The target is mRNA interferase from Curtobacterium sp. Leaf261.

Target sequence: MVIRRGDVHWARLTQTDGLVKRRPVLVVQADRFNRSRIGSVLVVPLTSNTAAGEYPGNVFVPSSVSGLARDSVVTTPEVRSLQRHEVDERIAELPLSLVRDVDRGLRLVLGL

Starting minibinder sequence: MLRELLRREGGHFKIRVPIGGRPLRVTAYLDKEDRIRLYFALILPDGGYRVVRRSEFSDEEIERIEEAVVREILRRQ

Every structure here is a computed model of the binder with its target, and every outcome is a prediction drawn from those models, not a measurement.

## Round 1: G11L + Y49A

Problem: In the starting binder, loop residue G11 has no steady contact with the target, while Y49 on strand 4 rests against target E54. What does G11L + Y49A do?

Solution: The pair is predicted to improve binding and becomes the running best. L11 meets target S64, and A49 forms a backbone-to-backbone hydrogen bond with E54. Binder V51 also gains a backbone bond to E54, and binder H12 now touches target P95 and bonds to S97. Leucine may add useful surface, but neither replacement is tested alone.

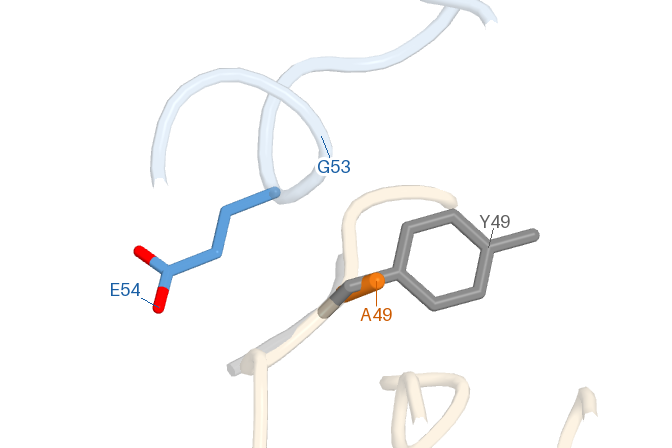
Y49A beside target G53 and E54, with the old side chain in gray, the new one in orange and target residues in blue. Throughout, dashed lines are the polar contacts of just the one model drawn; a bond that most other predictions lack is treated as absent in the text.

## Round 2: R25N

Problem: Binder R25, on strand 2, makes no lasting contact with the target. Does R25N matter?

Solution: The variant is expected to be a stronger binder, so N25 stays. It makes no steady contact either. Binder V51 gains contact with target G53, while both backbone bonds to target E54 disappear. These shifts do not readily explain the gain.

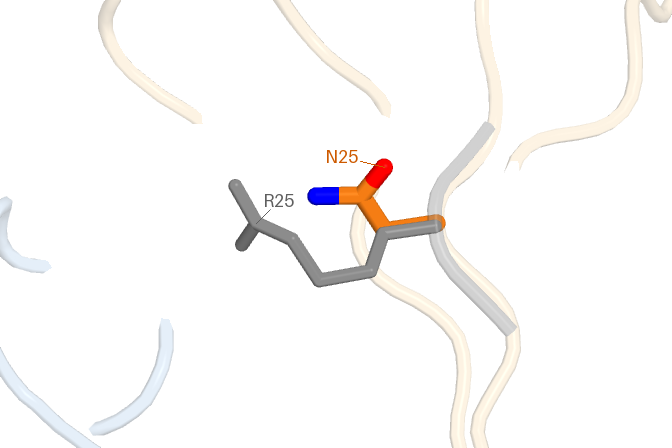
R25N, with no target residue near enough to be drawn.

## Round 3: H12F + D46S

Problem: On strand 1, binder H12 lies against target P95 and L98 and hydrogen-bonds to S97. Binder loop residue D46 has no regular partner on the target. How does H12F + D46S fare?

Solution: It is predicted to be harmless but no real help, and the running best stands. F12 gives up the S97 bond and touches target V65 as well as P95 and L98. Extra nonpolar contact may roughly repay the lost bond.

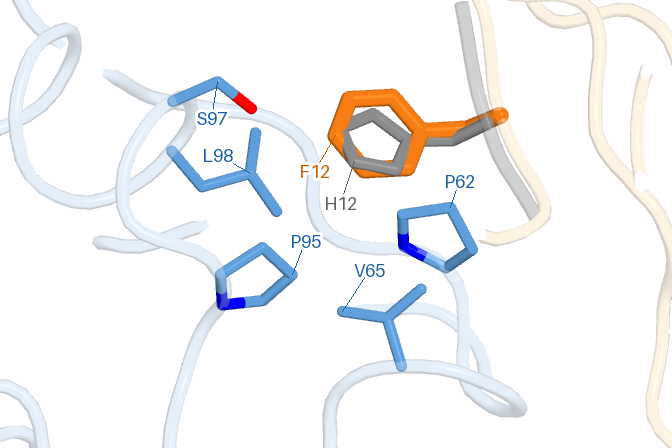
H12F among target P62, V65, P95, S97 and L98.

## Round 4: L30P

Problem: Binder L30, on strand 2, hydrogen-bonds through its backbone to target S64. What follows from L30P?

Solution: The replacement is predicted to impair binding severely and is dropped. The model no longer places the binder reliably. Proline lacks an amide hydrogen and fits poorly in strands, so it probably disturbs the backbone that meets S64.

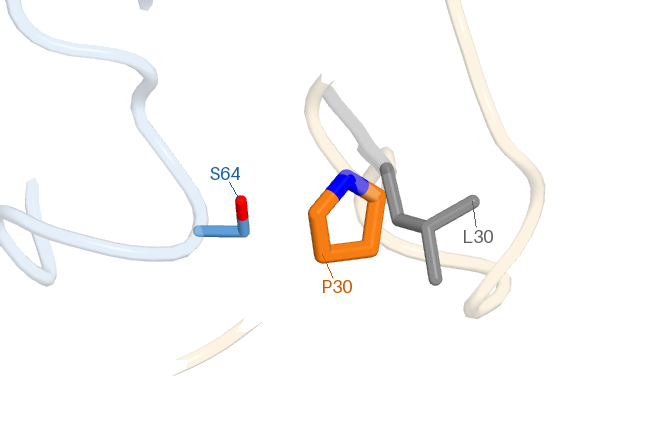
L30P near target S64, overlaid on the earlier design's pose.

## Round 5: H12Y + E33D

Problem: Binder H12 still touches target P95, S97 and L98, while binder E33 sits in a loop without steady target contact. What about H12Y + E33D?

Solution: This design is expected to be a weaker binder and is set aside. Y12 keeps histidine's partners, including the S97 hydrogen bond, and adds target V65. The contacts leave the decline unexplained, and either replacement could be responsible.

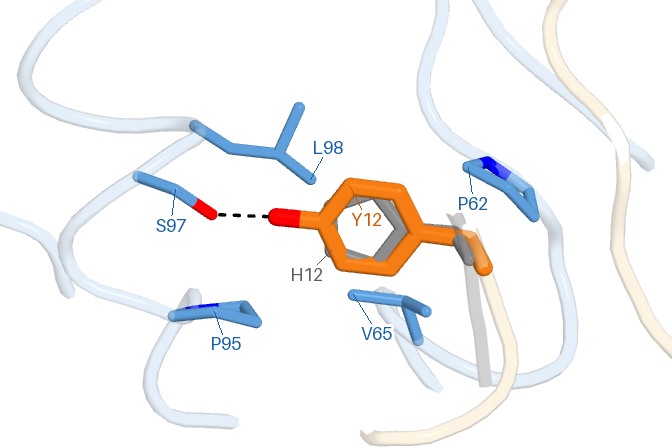
H12Y with target P62, V65, P95, S97 and L98.

## Round 6: R16N

Problem: Binder R16, on strand 1, has no consistent contact with the target. How does R16N affect the design?

Solution: It is predicted to be very harmful, so R16 stays. No dependable binding pose emerges, and no direct contact accounts for that. Asparagine may support this strand less well, or the lost charge may matter at a distance.

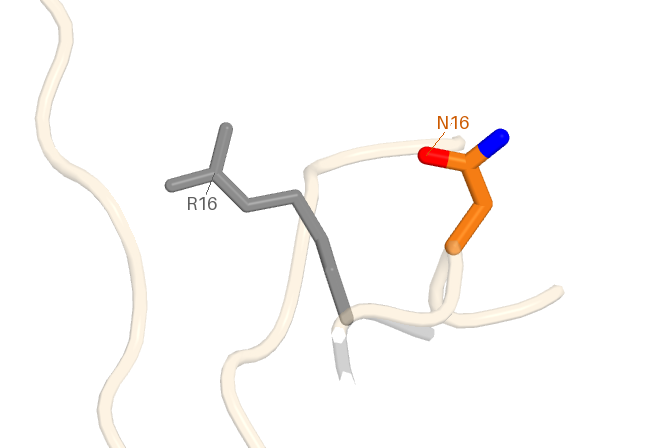
R16N overlaid on the earlier design's pose, with no target residue close enough to show.

## Round 7: H12M + Y39F

Problem: Binder Y39, on strand 3, leans on target T50 and F60 and hydrogen-bonds to the T50 backbone. Binder H12 meets target P95, S97 and L98. What does H12M + Y39F bring?

Solution: A much weaker binder is expected, and the pair is discarded. M12 touches target P62, V65 and L98, while F39 retains only F60. Losing the tyrosine hydroxyl, and with it the link to T50, is a plausible cause, though methionine may contribute.

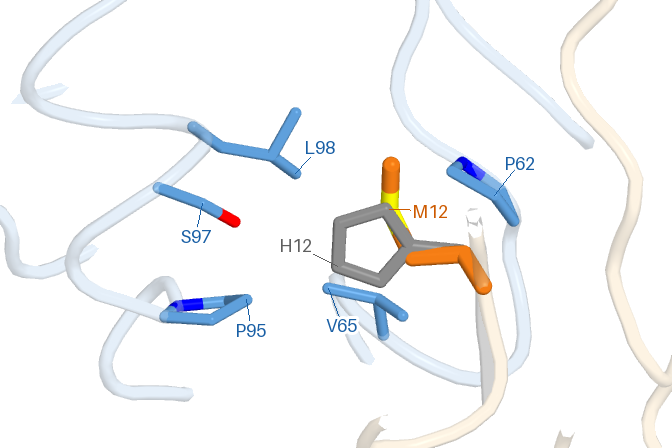
H12M alongside target P62, V65, P95, S97 and L98.

## Round 8: V17T + A49Y

Problem: Binder V17, on strand 1, has no steady target partner, and binder A49 rests on target E54. How does V17T + A49Y turn out?

Solution: The pair is predicted to impair binding greatly and is not kept. Its position on the target is uncertain. Since the starting design accommodates Y49, suspicion falls on the polar threonine, which might unsettle the binder's fold.

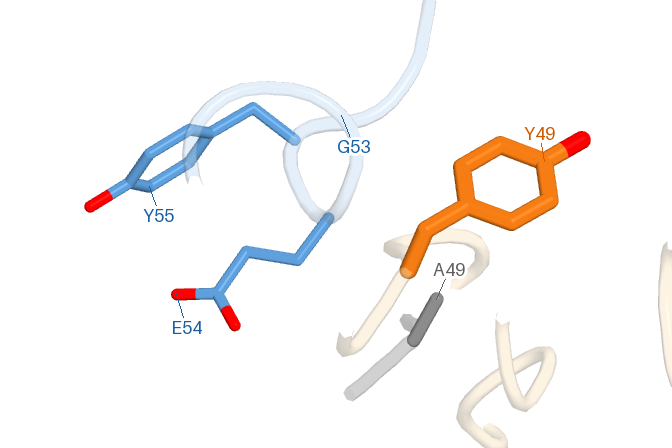
A49Y near target G53, E54 and Y55, superimposed on the earlier design's pose.

## Round 9: A49Q + V51N

Problem: On strand 4, binder A49 touches target E54, and binder V51 lies across target A51, G53 and E54. What happens with A49Q + V51N?

Solution: Together they are predicted to be very harmful, and neither is retained. The model finds no convincing pose. Valine suits both a strand and a snug fit against small target residues, so asparagine may cost both, although glutamine's share is unknown.

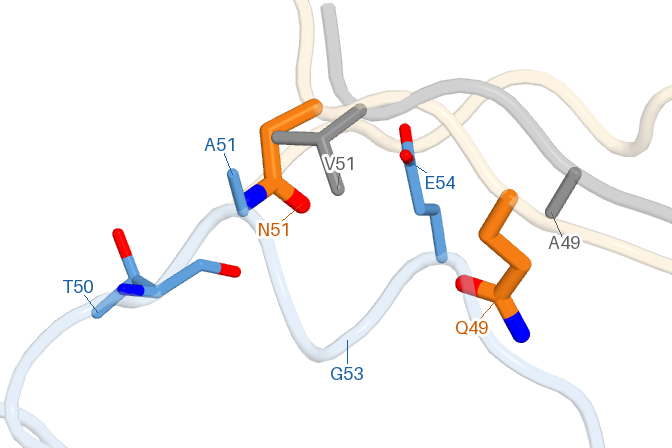
V51N and A49Q by target T50, A51, G53 and E54, placed on the earlier design's pose.

## Round 10: K32L

Problem: Binder loop residue K32 lies along target S63 and S64 and hydrogen-bonds to the backbone of L68. What is the effect of K32L?

Solution: The variant is expected to be a far weaker binder, so K32 remains. No reliable complex is modelled. Leucine has neither lysine's reach nor its amino group, which probably secures this loop to the target backbone.

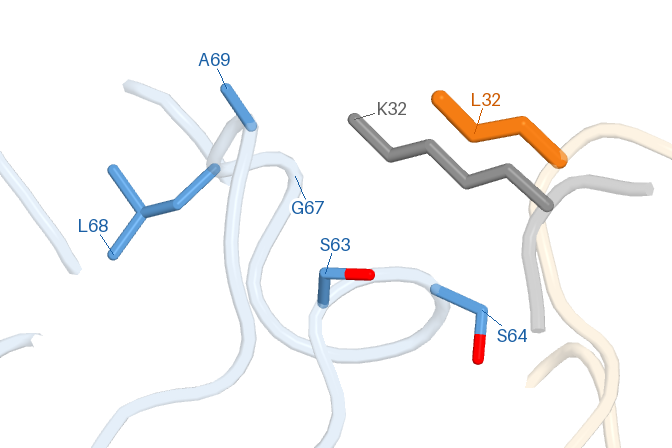
K32L with target S63, S64, G67, L68 and A69, overlaid on the earlier design's pose.

## Round 11: A41R + R50K

Problem: Binder A41, on strand 3, has no stable target contact, and binder R50, on strand 4, only grazes target E54. Where does A41R + R50K lead?

Solution: It is predicted to be helpful, and both replacements join the running best. R41 hydrogen-bonds to the backbone of target G53, while K50 still just brushes E54. Arginine's long reach to a new partner is the likelier explanation, though the two are not separated.

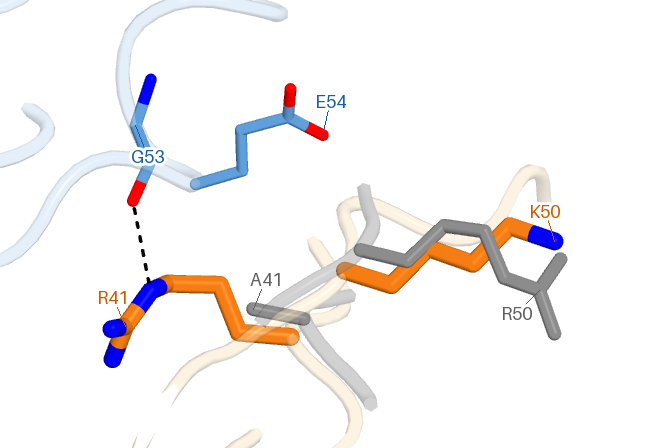
A41R and R50K beside target G53 and E54.

## Round 12: A49V + K50G

Problem: Binder A49 and K50 now both make only glancing contact with target E54. What does A49V + K50G change?

Solution: This combination is predicted to impair binding sharply and is left behind. V49 sits more fully against E54, and G50 hardly meets it. The contacts do not explain the loss, but flexible glycine may loosen strand 4.

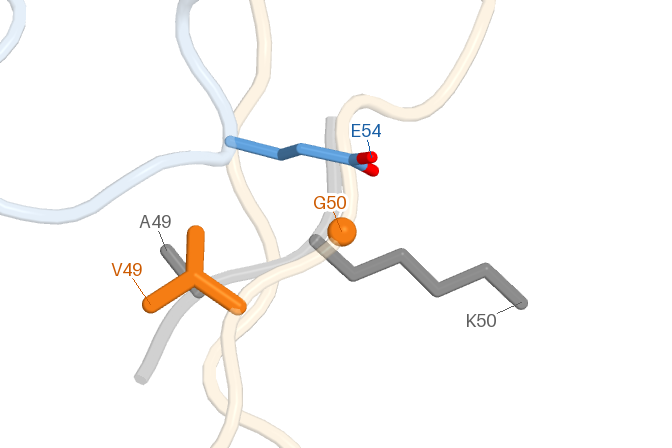
A49V and K50G next to target E54.

## Round 13: H12F + A49Y

Problem: Binder H12 touches target P95 and L98 and bonds to S97, while binder A49 skims target E54. How does H12F + A49Y compare with the running best?

Solution: It is expected to be a stronger binder and takes over as the running best. F12 nestles against target V65 and L98, Y49 rests on E54, and binder L11 gains contact with V65. The two rings plausibly cover more target surface. Both replacements appeared earlier with other partners and no predicted gain, so context seems to matter.

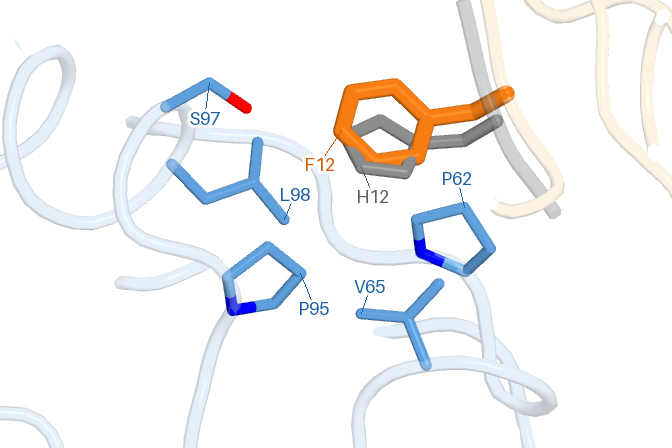
H12F amid target P62, V65, P95, S97 and L98.

## Round 14: Y39K + Y49F

Problem: Binder Y39 contacts target T50 and F60 and bonds to the T50 backbone, and binder Y49 lies on target E54. What comes of Y39K + Y49F?

Solution: The pair is predicted to be highly harmful and is rejected. The binder has no well-defined placement. As in round 7, losing Y39 is a likely cause, since lysine cannot reproduce its ring and hydroxyl, but a cost from F49 cannot be excluded.

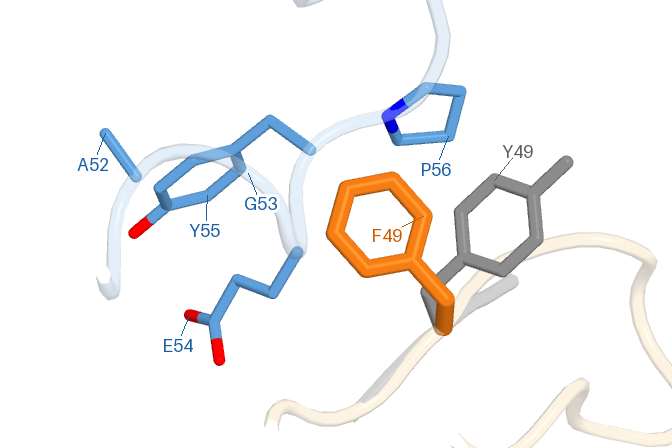
Y49F near target A52, G53, E54, Y55 and P56, set on the earlier design's pose.

## Round 15: L11M + Y29H

Problem: Binder L11 touches target S64 and V65. On strand 2, binder Y29 fits against target F60, P62 and D71 and hydrogen-bonds to D71. How does L11M + Y29H do?

Solution: The result is expected to be a much weaker binder, leaving the running best unchanged. No trustworthy pose is found. Histidine may be too short to cover F60 and P62 while reaching D71, though methionine could also play a part.

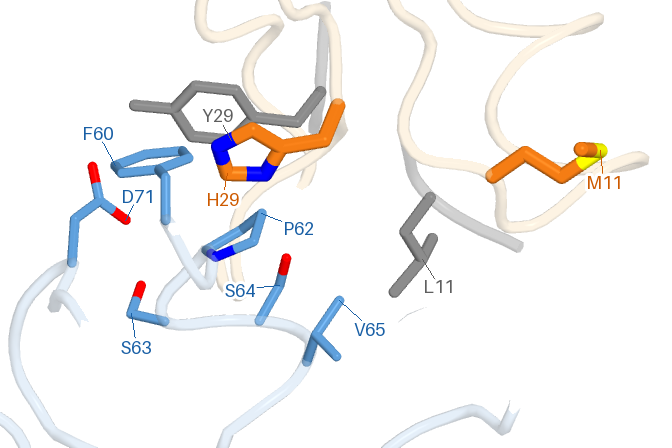
Y29H and L11M with target F60, P62, S63, S64, V65 and D71, overlaid on the earlier design's pose.

## Round 16: F12Y + K14T

Problem: On strand 1, binder F12 contacts target V65 and L98, and binder K14 forms a salt bridge with target D101. What does F12Y + K14T do?

Solution: It is predicted to impair binding and is not adopted. Y12 bonds to target S97 and keeps L98 but loses V65, while T14 has no steady contact. Binder Y49 gains a backbone bond with target E54. The lost salt bridge and nonpolar contact may outweigh the new hydrogen bonds.

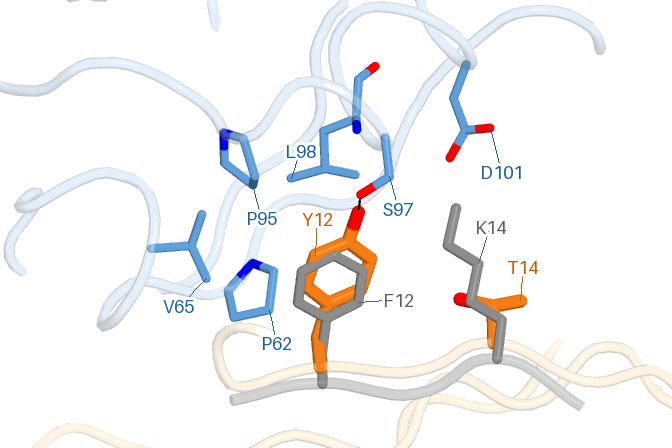
F12Y and K14T with target P62, V65, P95, S97, L98 and D101.

## Round 17: K32P + Y39S

Problem: Binder K32 touches target S63 and S64, and binder Y39 touches target T50 and F60. They hydrogen-bond to the target backbone at L68 and T50, respectively. What is the outcome of K32P + Y39S?

Solution: The pair is predicted to be severely harmful and is not carried forward. The model cannot settle on a pose. Proline has no amino group to offer and serine is much shorter than tyrosine, so both links are probably lost.

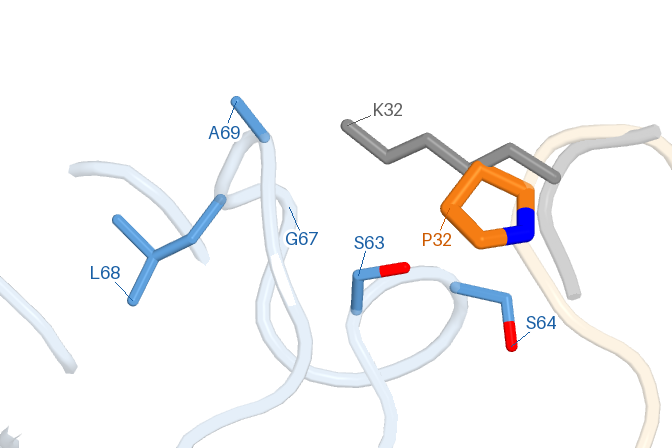
K32P near target S63, S64, G67, L68 and A69, superimposed on the earlier design's pose.

## What this target wants

The best design overall comes from round 13 and is expected to be a far stronger binder than the start, with a confidently modelled interface. It carries G11L + H12F + R25N + A41R + R50K, and position 49 is back to tyrosine.

Final sequence: MLRELLRREGLFFKIRVPIGGRPLNVTAYLDKEDRIRLYFRLILPDGGYKVVRRSEFSDEEIERIEEAVVREILRRQ

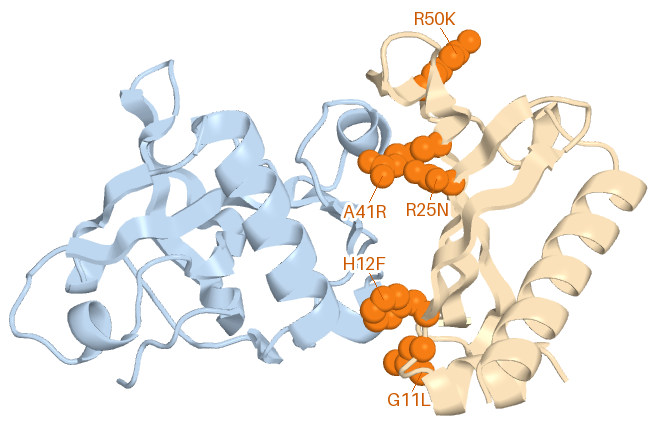
The whole final complex, with the target in pale blue, the binder in pale orange and side chains that differ from the start as orange spheres.

At the center, the predictions favor tyrosines at binder positions 29 and 39. Their rings join binder T27 against target F60, and they hydrogen-bond to target D71 and T50. Around them, long, positively charged side chains suit the binder: K14 for target D101, K32 for the target backbone at L68, and R41 for the backbone at G53.

Nonpolar binder residues L11 and F12 are favored near target V65, with F12 also reaching L98, while binder Y49 and V51 cover the target's A51, G53 and E54. Position 49 also accommodates alanine. Most of these preferences rest on paired replacements, so individual credit is tentative.

The predictions argue against proline at binder position 30, whose backbone bonds to target S64, and against giving up binder Y29, K32 or Y39. They also suggest caution with tyrosine at 12, glycine at 50 and polar residues at 17 or 51. Even binder positions without steady target contact deserve care: exchanging arginine for asparagine is predicted to be helpful at 25 and very harmful at 16.